The target is the nucleoid-associated protein Pan97_24230 from Pirellulaceae, or possibly one domain of it.

Target sequence: MFKNLGNIASMMQQAQQVGQDMKAMQEELRNKRVKGTAGAGLVEAICTGHGQLVSITIDPKLIADGDKDLIEELIPQAVNDAQAKGKELHQEMMQSVTSGLNVPGLDQALAQFGQ

The binder is a nanobody (VHH), numbered sequentially along its chain rather than by an antibody scheme.

Starting sequence: QVQLVESGGGLVQAGDSLRLSCAASGRTSSIKVVAWFRQAPGKEREFVAAITLSVEVTYYADSVRGRFTISKDNAKNTVNLRMNSLKSEDTAIYYCAAAEEFPFNRISLPSAYDYWGQGTQVTVSS

Predicted starting complex, target first:
């Protein structure tokens, strides 16, 4: 009897901790910035952990060269790189939050917190 | 097994800058976070800064924010700590630490790190 109550209490503590970590994760993803680059750093893009583009920086040498086609090629590459890093950060945080779960189905329930 | 070796410590004057480097060897592909900690005489080990290796997100203790910069040097395969505007209270043994798991919410806790270097002394004279 007490063994079964201890298992239930432990599962409830894990669920409460995961819920707190999910809220902290969403705030960190909103506040952290990830950097993508293209052209060996000639273009840099900054995104949030949720993938929102925040800024683009273009090296003055690239501007001075006046190569519009190259600039327009490098910008999407830098933005896509930043967004990929944001997704990677999100996945690493989710993996950390969900590591050690012993409750069947809890992983699927946590997917609901994505909003 | 991962081994971490710090370098770049020394004696400097207040206001000076210093660069520490952390080199990792062994099975380093499993490492996700590298951090710097420091320990002054008679005090507990204190978090300084950390960087995630994949996406290079950085974390800093409040006491060093704006003065210290952690970065990854892909060419030398090192994690560096650039320390500017050094103060006498920065005097400590500086340790490099590494974790195989991203220690979300525990980035500043020594217990979250799997591997530790031997430390390098930084002494800041007034």
């Amino acid at each position: 009897m007490f063994k079964n109550l201890g298992n239930i209490a432990s599962m409830m503590q894990q669920a409460q901790q995961v819920g707190q970590d999910m809220k902290a994760m969403q705030e960190e993803l909103r506040n952290k910035r990830v950097k993508g680059t293209a052209g060996a750093g000639l273009v840099e893009a900054i995104c949030t952990g949720h993938g929102q583009l925040v800024s683009i920086t273009i090296d003055p040498k690239l501007i001075a060269d006046g190569d519009k086609d190259l600039i327009e090629e490098l910008i999407p590459q830098a933005v896509n790189d930043a967004q990929a890093k944001g997704k990677e950060l999100h996945q690493e945080m989710m993996q950390s939050v969900t590591s050690g779960l012993n409750v069947p189905g809890l992983d699927q329930a946590l997917a609901q917190f994505g909003q | 097994q991962v081994q971490l070796v710090e370098s770049g410590g020394g004696l400097v004057q207040a206001g000076d800058s210093l660069r520490l480097s952390c080199a990792a060897s062994g099975r380093t592909s499993s490492i996700k976070v590298v951090a710097w900690f420091r320990q002054a005489p008679g005090k507990e080990r204190e978090f300084v800064a950390a960087i995630t290796l994949s996406v290079e997100v950085t974390y800093y203790a409040d006491s060093v924010r704006g003065r210290f910069t952690i970065s990854k040097d892909n060419a030398k395969n090192t994690v560096n700590l650039r320390m500017n505007s050094l103060k006498s209270e920065d005097t400590a043994i500086y340790y490099c630490a590494a974790a195989e798991e991203f220690p979300f919410n525990r980035i500043s806790l020594p217990s979250a790190y799997d591997y530790w270097g031997q430390g390098t002394q930084v002494t800041v004279s007034s």

The site is mostly helical. One stretch of the target supplies D21, A24, M25 and E28, and another supplies K85, E88, L89, E92, M93, Q95, S96, V97 and S99. Loop residue K32 and strand residues R33 and V34 complete a surface that mixes charged and hydrophobic side chains. The starting binder reaches it through CDR2 (S54, V55, V57, T58, Y59) and CDR3 (F102, F104, N105).

All structures and binding effects described here are computed predictions, not measurements. Each design is compared with the parent, meaning the best design up to that point, and substitutions are always in the binder.

Following T58P in CDR2, the binder is predicted to bind more weakly. In the parent, the backbone of T58 hydrogen-bonds to target K32, whereas the proline variant cannot be placed reliably on the target. Proline has no amide hydrogen and restricts backbone angles, so it may disturb the geometry of that bond. T58 stays.

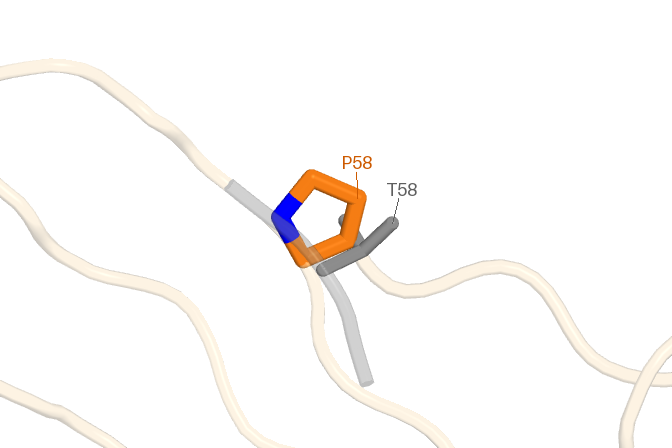
T58P, with no target residue near enough to draw; close-ups show the old side chain in gray, the new one in orange and target residues in blue. The close-ups each come from a single predicted structure, whose polar contacts are dashed; the text follows the consensus of the predictions, so the two can differ.

When P103N is modeled in CDR3, the complex is stabilized. The proline makes no consistent contact, while the asparagine hydrogen-bonds to target S96. A small polar amide suits a serine hydroxyl, and removing the proline may also let the loop settle more easily. This design becomes the parent.

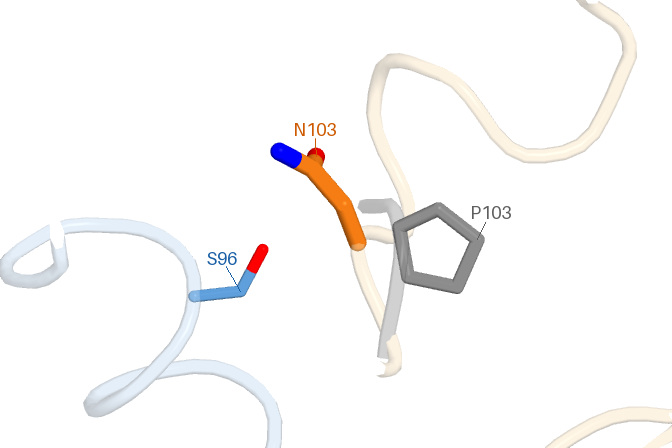
P103N, shown with target S96.

The computed verdict on P110E, further along CDR3, is essentially unchanged binding. Neither proline nor glutamate keeps in touch with the target, so the added charge appears to have no partner to attract or repel. The substitution is not kept.

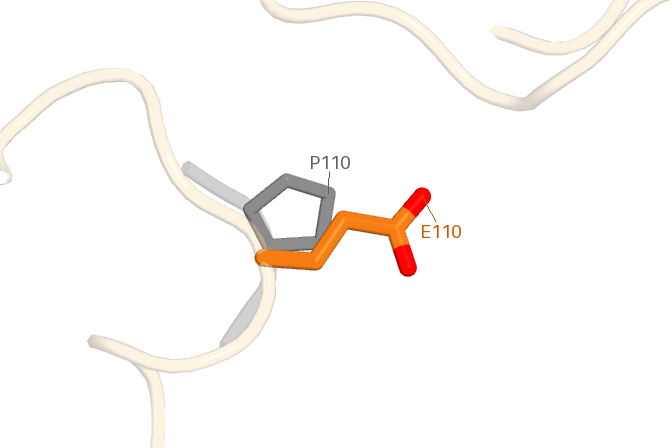
P110E, with no target residue within drawing range.

After Y59F in CDR2, the predicted affinity is much lower. The parent's tyrosine lies against target E28 and K32 and hydrogen-bonds to E28, but the variant has no dependable binding arrangement. Phenylalanine keeps the ring and lacks only the hydroxyl, which suggests that this parent needs a polar tip on the ring among these charged neighbors. Y59 stays.

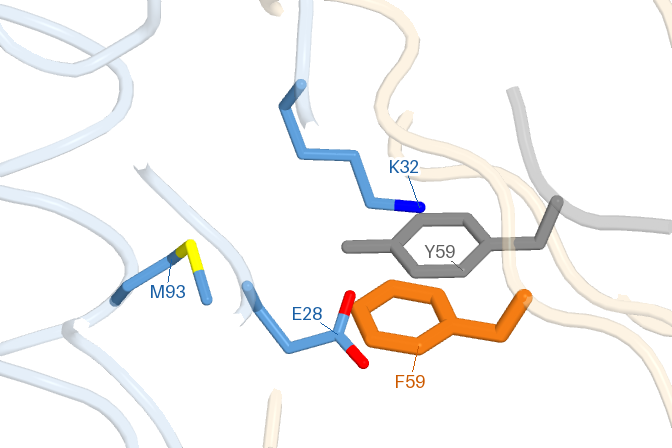
Y59F, shown with target E28, K32 and M93.

In the T58D variant, modeled recognition of the target is poorer. The parent's backbone bond to target K32 gives way to an uncertain placement. Aspartate could in principle make the same bond, so the contacts do not explain the loss. Its negative charge, or its low preference for an extended backbone, may be responsible. Threonine is retained.

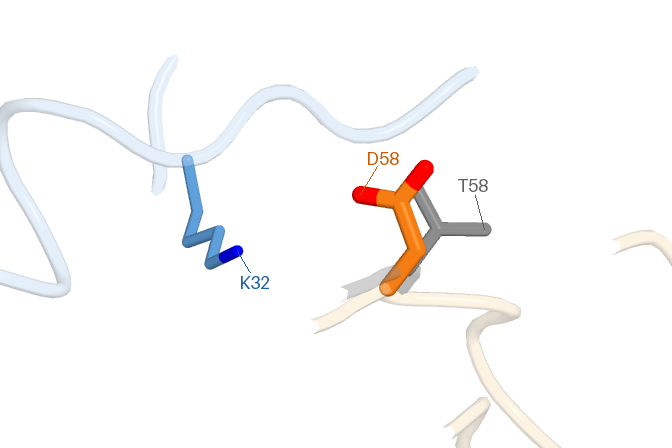
T58D, shown with target K32.

Following F102L in CDR3, the binder is expected to bind far more weakly. F102 rests against target E92 and M93, and with leucine the model finds no convincing complex. Leucine is also hydrophobic, but it is smaller and branched. This patch probably needs the broad, flat face of a ring to cover the methionine and the aliphatic part of the glutamate. F102 stays.

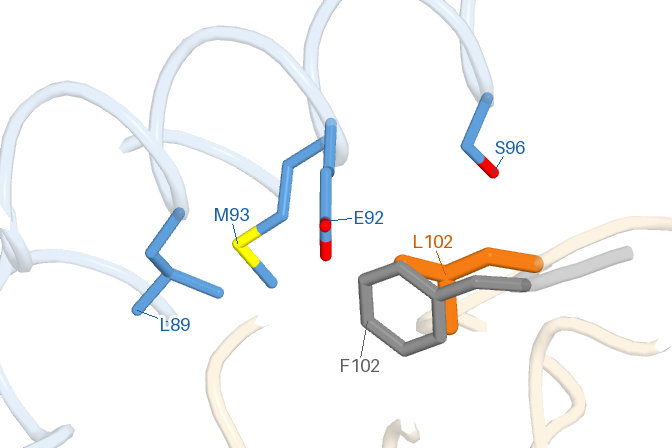
F102L, shown with target L89, E92, M93 and S96.

When F104V is modeled in CDR3, the complex is strongly destabilized. The phenylalanine touches target A24, M25, E28, M93 and S96, bridging both helical stretches of the site. The valine variant has no reliable position on the target. Valine is likely too short to span this partly hydrophobic surface, and the substitution is dropped.

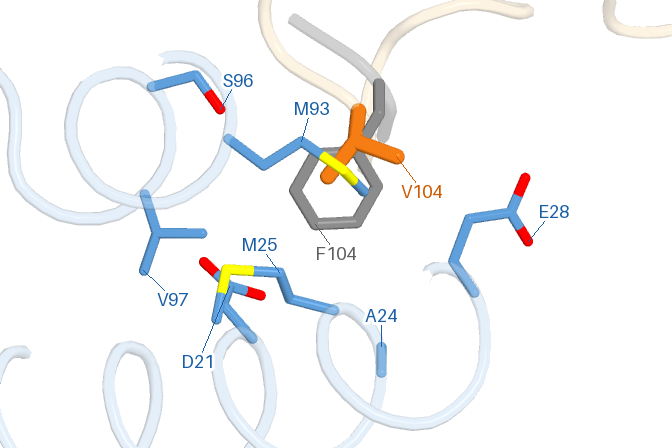
F104V, shown with target D21, A24, M25, E28, M93, S96 and V97.

The predicted verdict on V55I in CDR2 is reduced binding. Valine fits against target V34, K85, E88 and L89. Isoleucine keeps the contacts with K85, E88 and L89 but loses the one with V34. That a larger residue reaches less of the target suggests a snug space, where an extra carbon nudges the loop out of place. V55 stays.

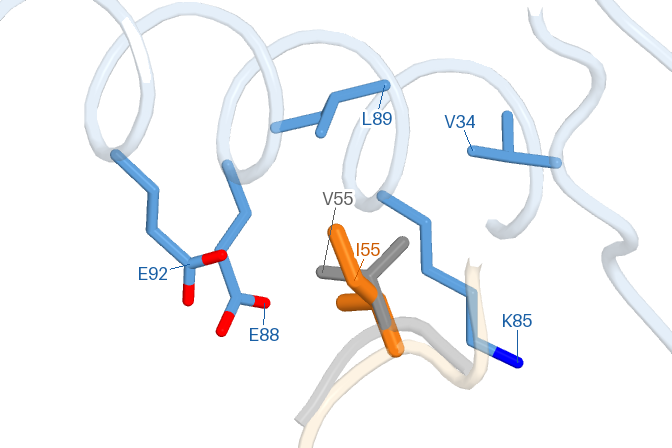
V55I, shown with target V34, K85, E88, L89 and E92.

After Y59R, the computed affinity is far lower. Tyrosine contacts target E28 and K32, while the arginine variant cannot be positioned with confidence. Arginine could in principle pair with E28, but it lacks the aromatic ring and would bring positive charge close to K32. Taken with Y59F, this suggests that neither a ring nor a hydrogen-bond donor alone replaces tyrosine. The parent is unchanged.

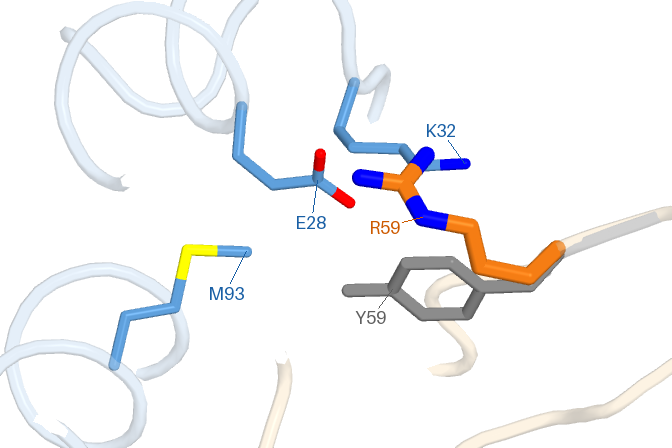
Y59R laid onto the parent's pose, shown with target E28, K32 and M93.

In the N105L variant, predicted recognition of the target is much better. In the parent, this CDR3 asparagine only grazes target D21 and A24, whereas leucine sits against D21. Its neighbors also engage target S96 in new ways, N103 by close packing and F104 through a backbone hydrogen bond. In CDR2, V55 loses contact with target L89, and Y59 loses both its hydrogen bond and its packing with target E28.

Leucine offers nothing to the charge of D21, so the gain probably comes from nonpolar contact and better seating of CDR3. It also shows that the bond from Y59 to E28 is dispensable in this new arrangement. N105L joins P103N in the parent.

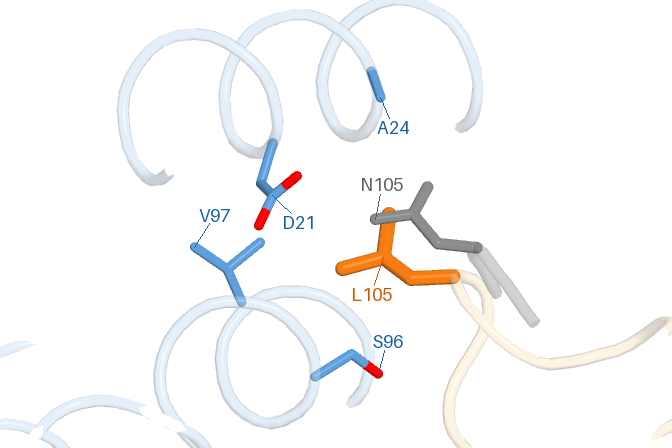
N105L, shown with target D21, A24, S96 and V97.

Following L105D, the binder is predicted to bind much more weakly. Leucine's contact with target D21 is replaced by a complex too uncertain to interpret. Aspartate removes the nonpolar surface and would place a carboxylate beside that of D21, so repulsion is a likely contributor. L105 stays.

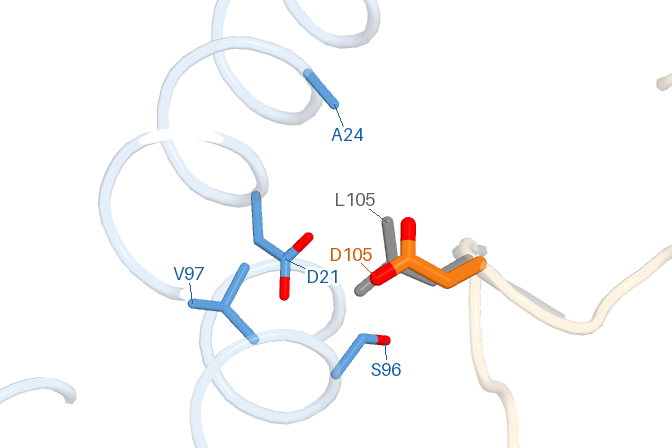
L105D laid onto the parent's pose, shown with target D21, A24, S96 and V97.

When T52L is modeled in CDR2, the complex is stabilized. Threonine has no lasting contact, and leucine only brushes target L89. Elsewhere, the binder's own K32 in CDR1 gains a salt bridge to target E92 and F102 regains contact with target M93, while V55 loses contact with target V34. With so light a direct touch, the leucine may act mainly by adjusting how the loops meet the helix. T52L is carried forward with P103N and N105L.

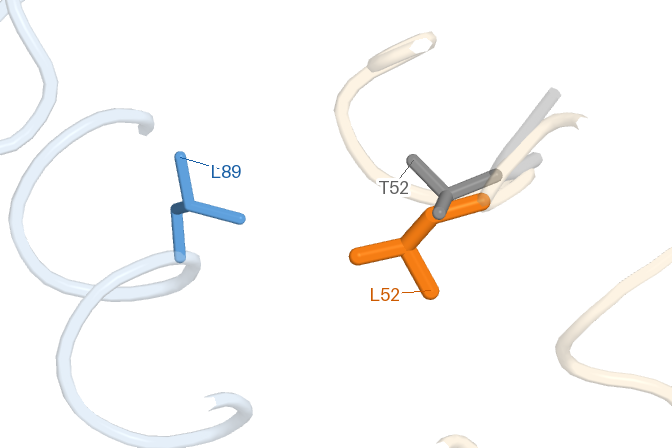
T52L, shown with target L89.

The computed verdict on I31L in CDR1 is binding about equal to the parent's. Neither side chain steadily contacts the target, although the position adjoins the binder's salt-bridging K32. The two isomers are alike in size and hydrophobicity and seem interchangeable here. I31 is retained.

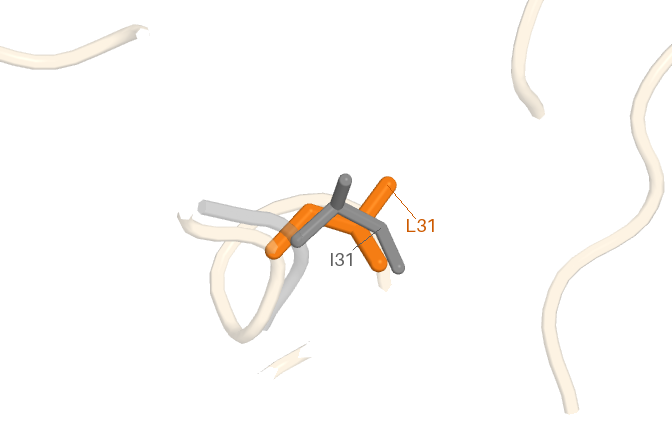
I31L, with no target residue close enough to appear.

After V34M in the binder's CDR1, the predicted affinity is about the same. Valine makes no regular contact with the target, and the longer, more flexible methionine adds none. The binder appears to accommodate the extra length without benefit, so the substitution is not kept.

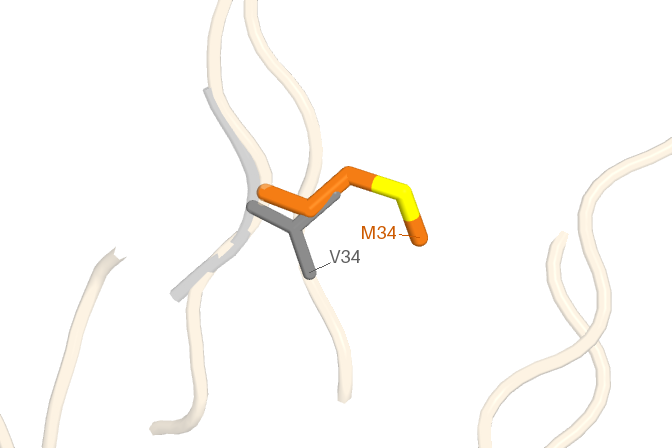
V34M in the binder, with no target residue nearby to draw.

In the S54T variant, modeled recognition of the target is intact. Serine and threonine both hydrogen-bond to target E88 from this CDR2 position. The shared hydroxyl is probably what suits the carboxylate, and the added methyl makes no evident difference. S54 stays.

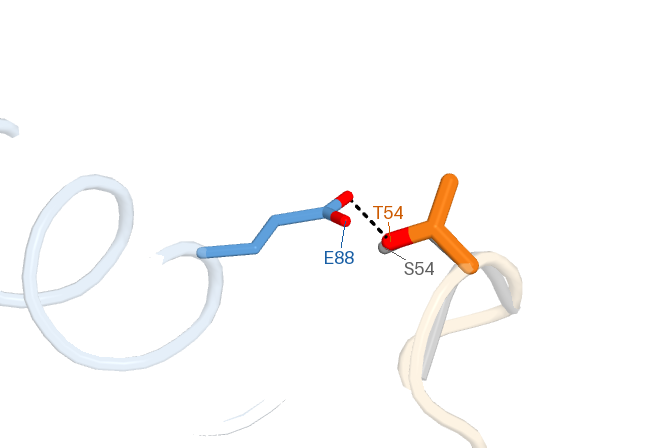
S54T, shown with target E88.

Following T58R, the binder is expected to bind about as strongly as before. Arginine preserves threonine's backbone hydrogen bond to target K32 and adds no contact of its own. This fits a position that works through its main chain, accepting a long basic residue even though proline and aspartate fare worse in earlier parents. T58 is retained.

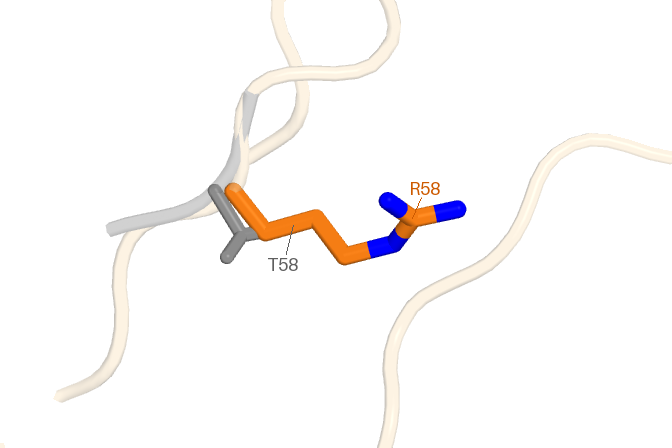
T58R, with no target residue close enough to show.

When L105A is modeled, the complex is destabilized. Alanine does not maintain leucine's contact with target D21, and N103 stops packing against target S96. Being nonpolar is apparently not enough at 105, where bulk seems needed to reach the helix and support the rest of the loop. L105 stays.

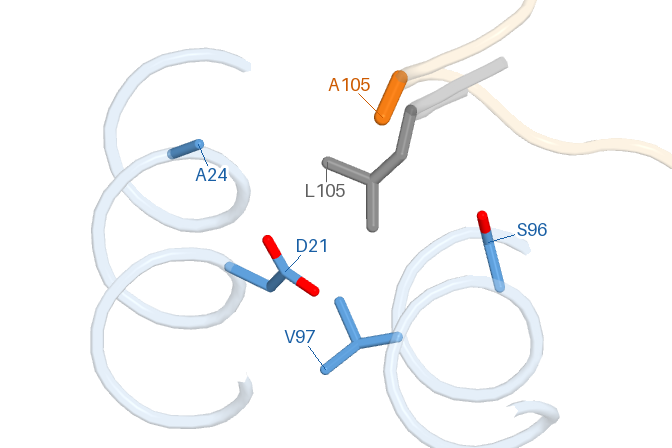
L105A, shown with target D21, A24, S96 and V97.

The predicted verdict on Y59K is reduced binding. In this parent, tyrosine lies against target K32 without bonding to E28, and lysine makes only glancing contact with either. As with arginine, a flexible, positively charged chain seems a poor substitute for a ring beside a target lysine. Y59 stays.

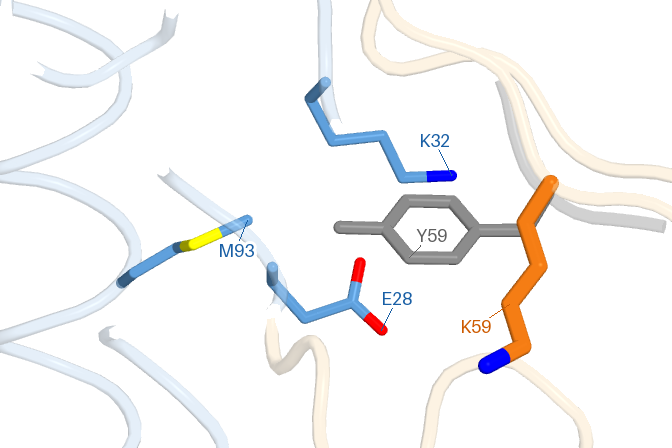
Y59K, shown with target E28, K32 and M93.

The best design overall is T52L/P103N/N105L. It is predicted to bind far better than the starting nanobody, and its interface is modeled with confidence.

Final sequence: QVQLVESGGGLVQAGDSLRLSCAASGRTSSIKVVAWFRQAPGKEREFVAAILLSVEVTYYADSVRGRFTISKDNAKNTVNLRMNSLKSEDTAIYYCAAAEEFNFLRISLPSAYDYWGQGTQVTVSS

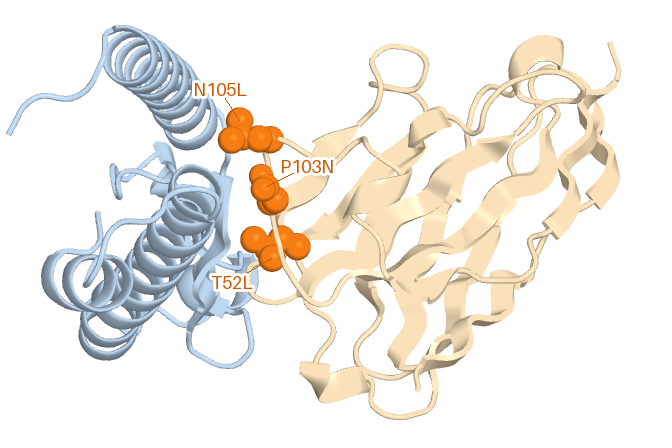
The whole final complex, with the target in pale blue, the binder in pale orange and the side chains that differ from the start as orange spheres.

The predictions favor a binder that covers the target's helices with large hydrophobic side chains from CDR3. F102 lies over target E92 and M93, F104 spans target A24, M25, E28, M93, S96 and V97, and both backbones hydrogen-bond to S96. Asparagine is preferred to proline at 103, also next to S96, and a bulky nonpolar residue such as leucine is preferred at 105, against target D21.

In CDR2, the models favor leucine at 52, a small hydroxyl side chain at 54 for target E88, and valine at 55 against target K85, E88 and L89. Target K32 is held by V57, the backbone of 58 and a tyrosine at 59, while the binder's own K32 pairs with target E92. V57 and that lysine are untested by substitution. Binder positions 31, 34 and 110 tolerate the changes tried but gain nothing from them.

The predictions argue against smaller aliphatic residues at 102 and 104, aspartate or alanine at 105, isoleucine at 55, proline or aspartate at 58, and phenylalanine or a basic residue at 59. Although the site carries several acidic residues, none of the positive charges introduced improves predicted binding, and the largest modeled gain comes from a well-placed leucine.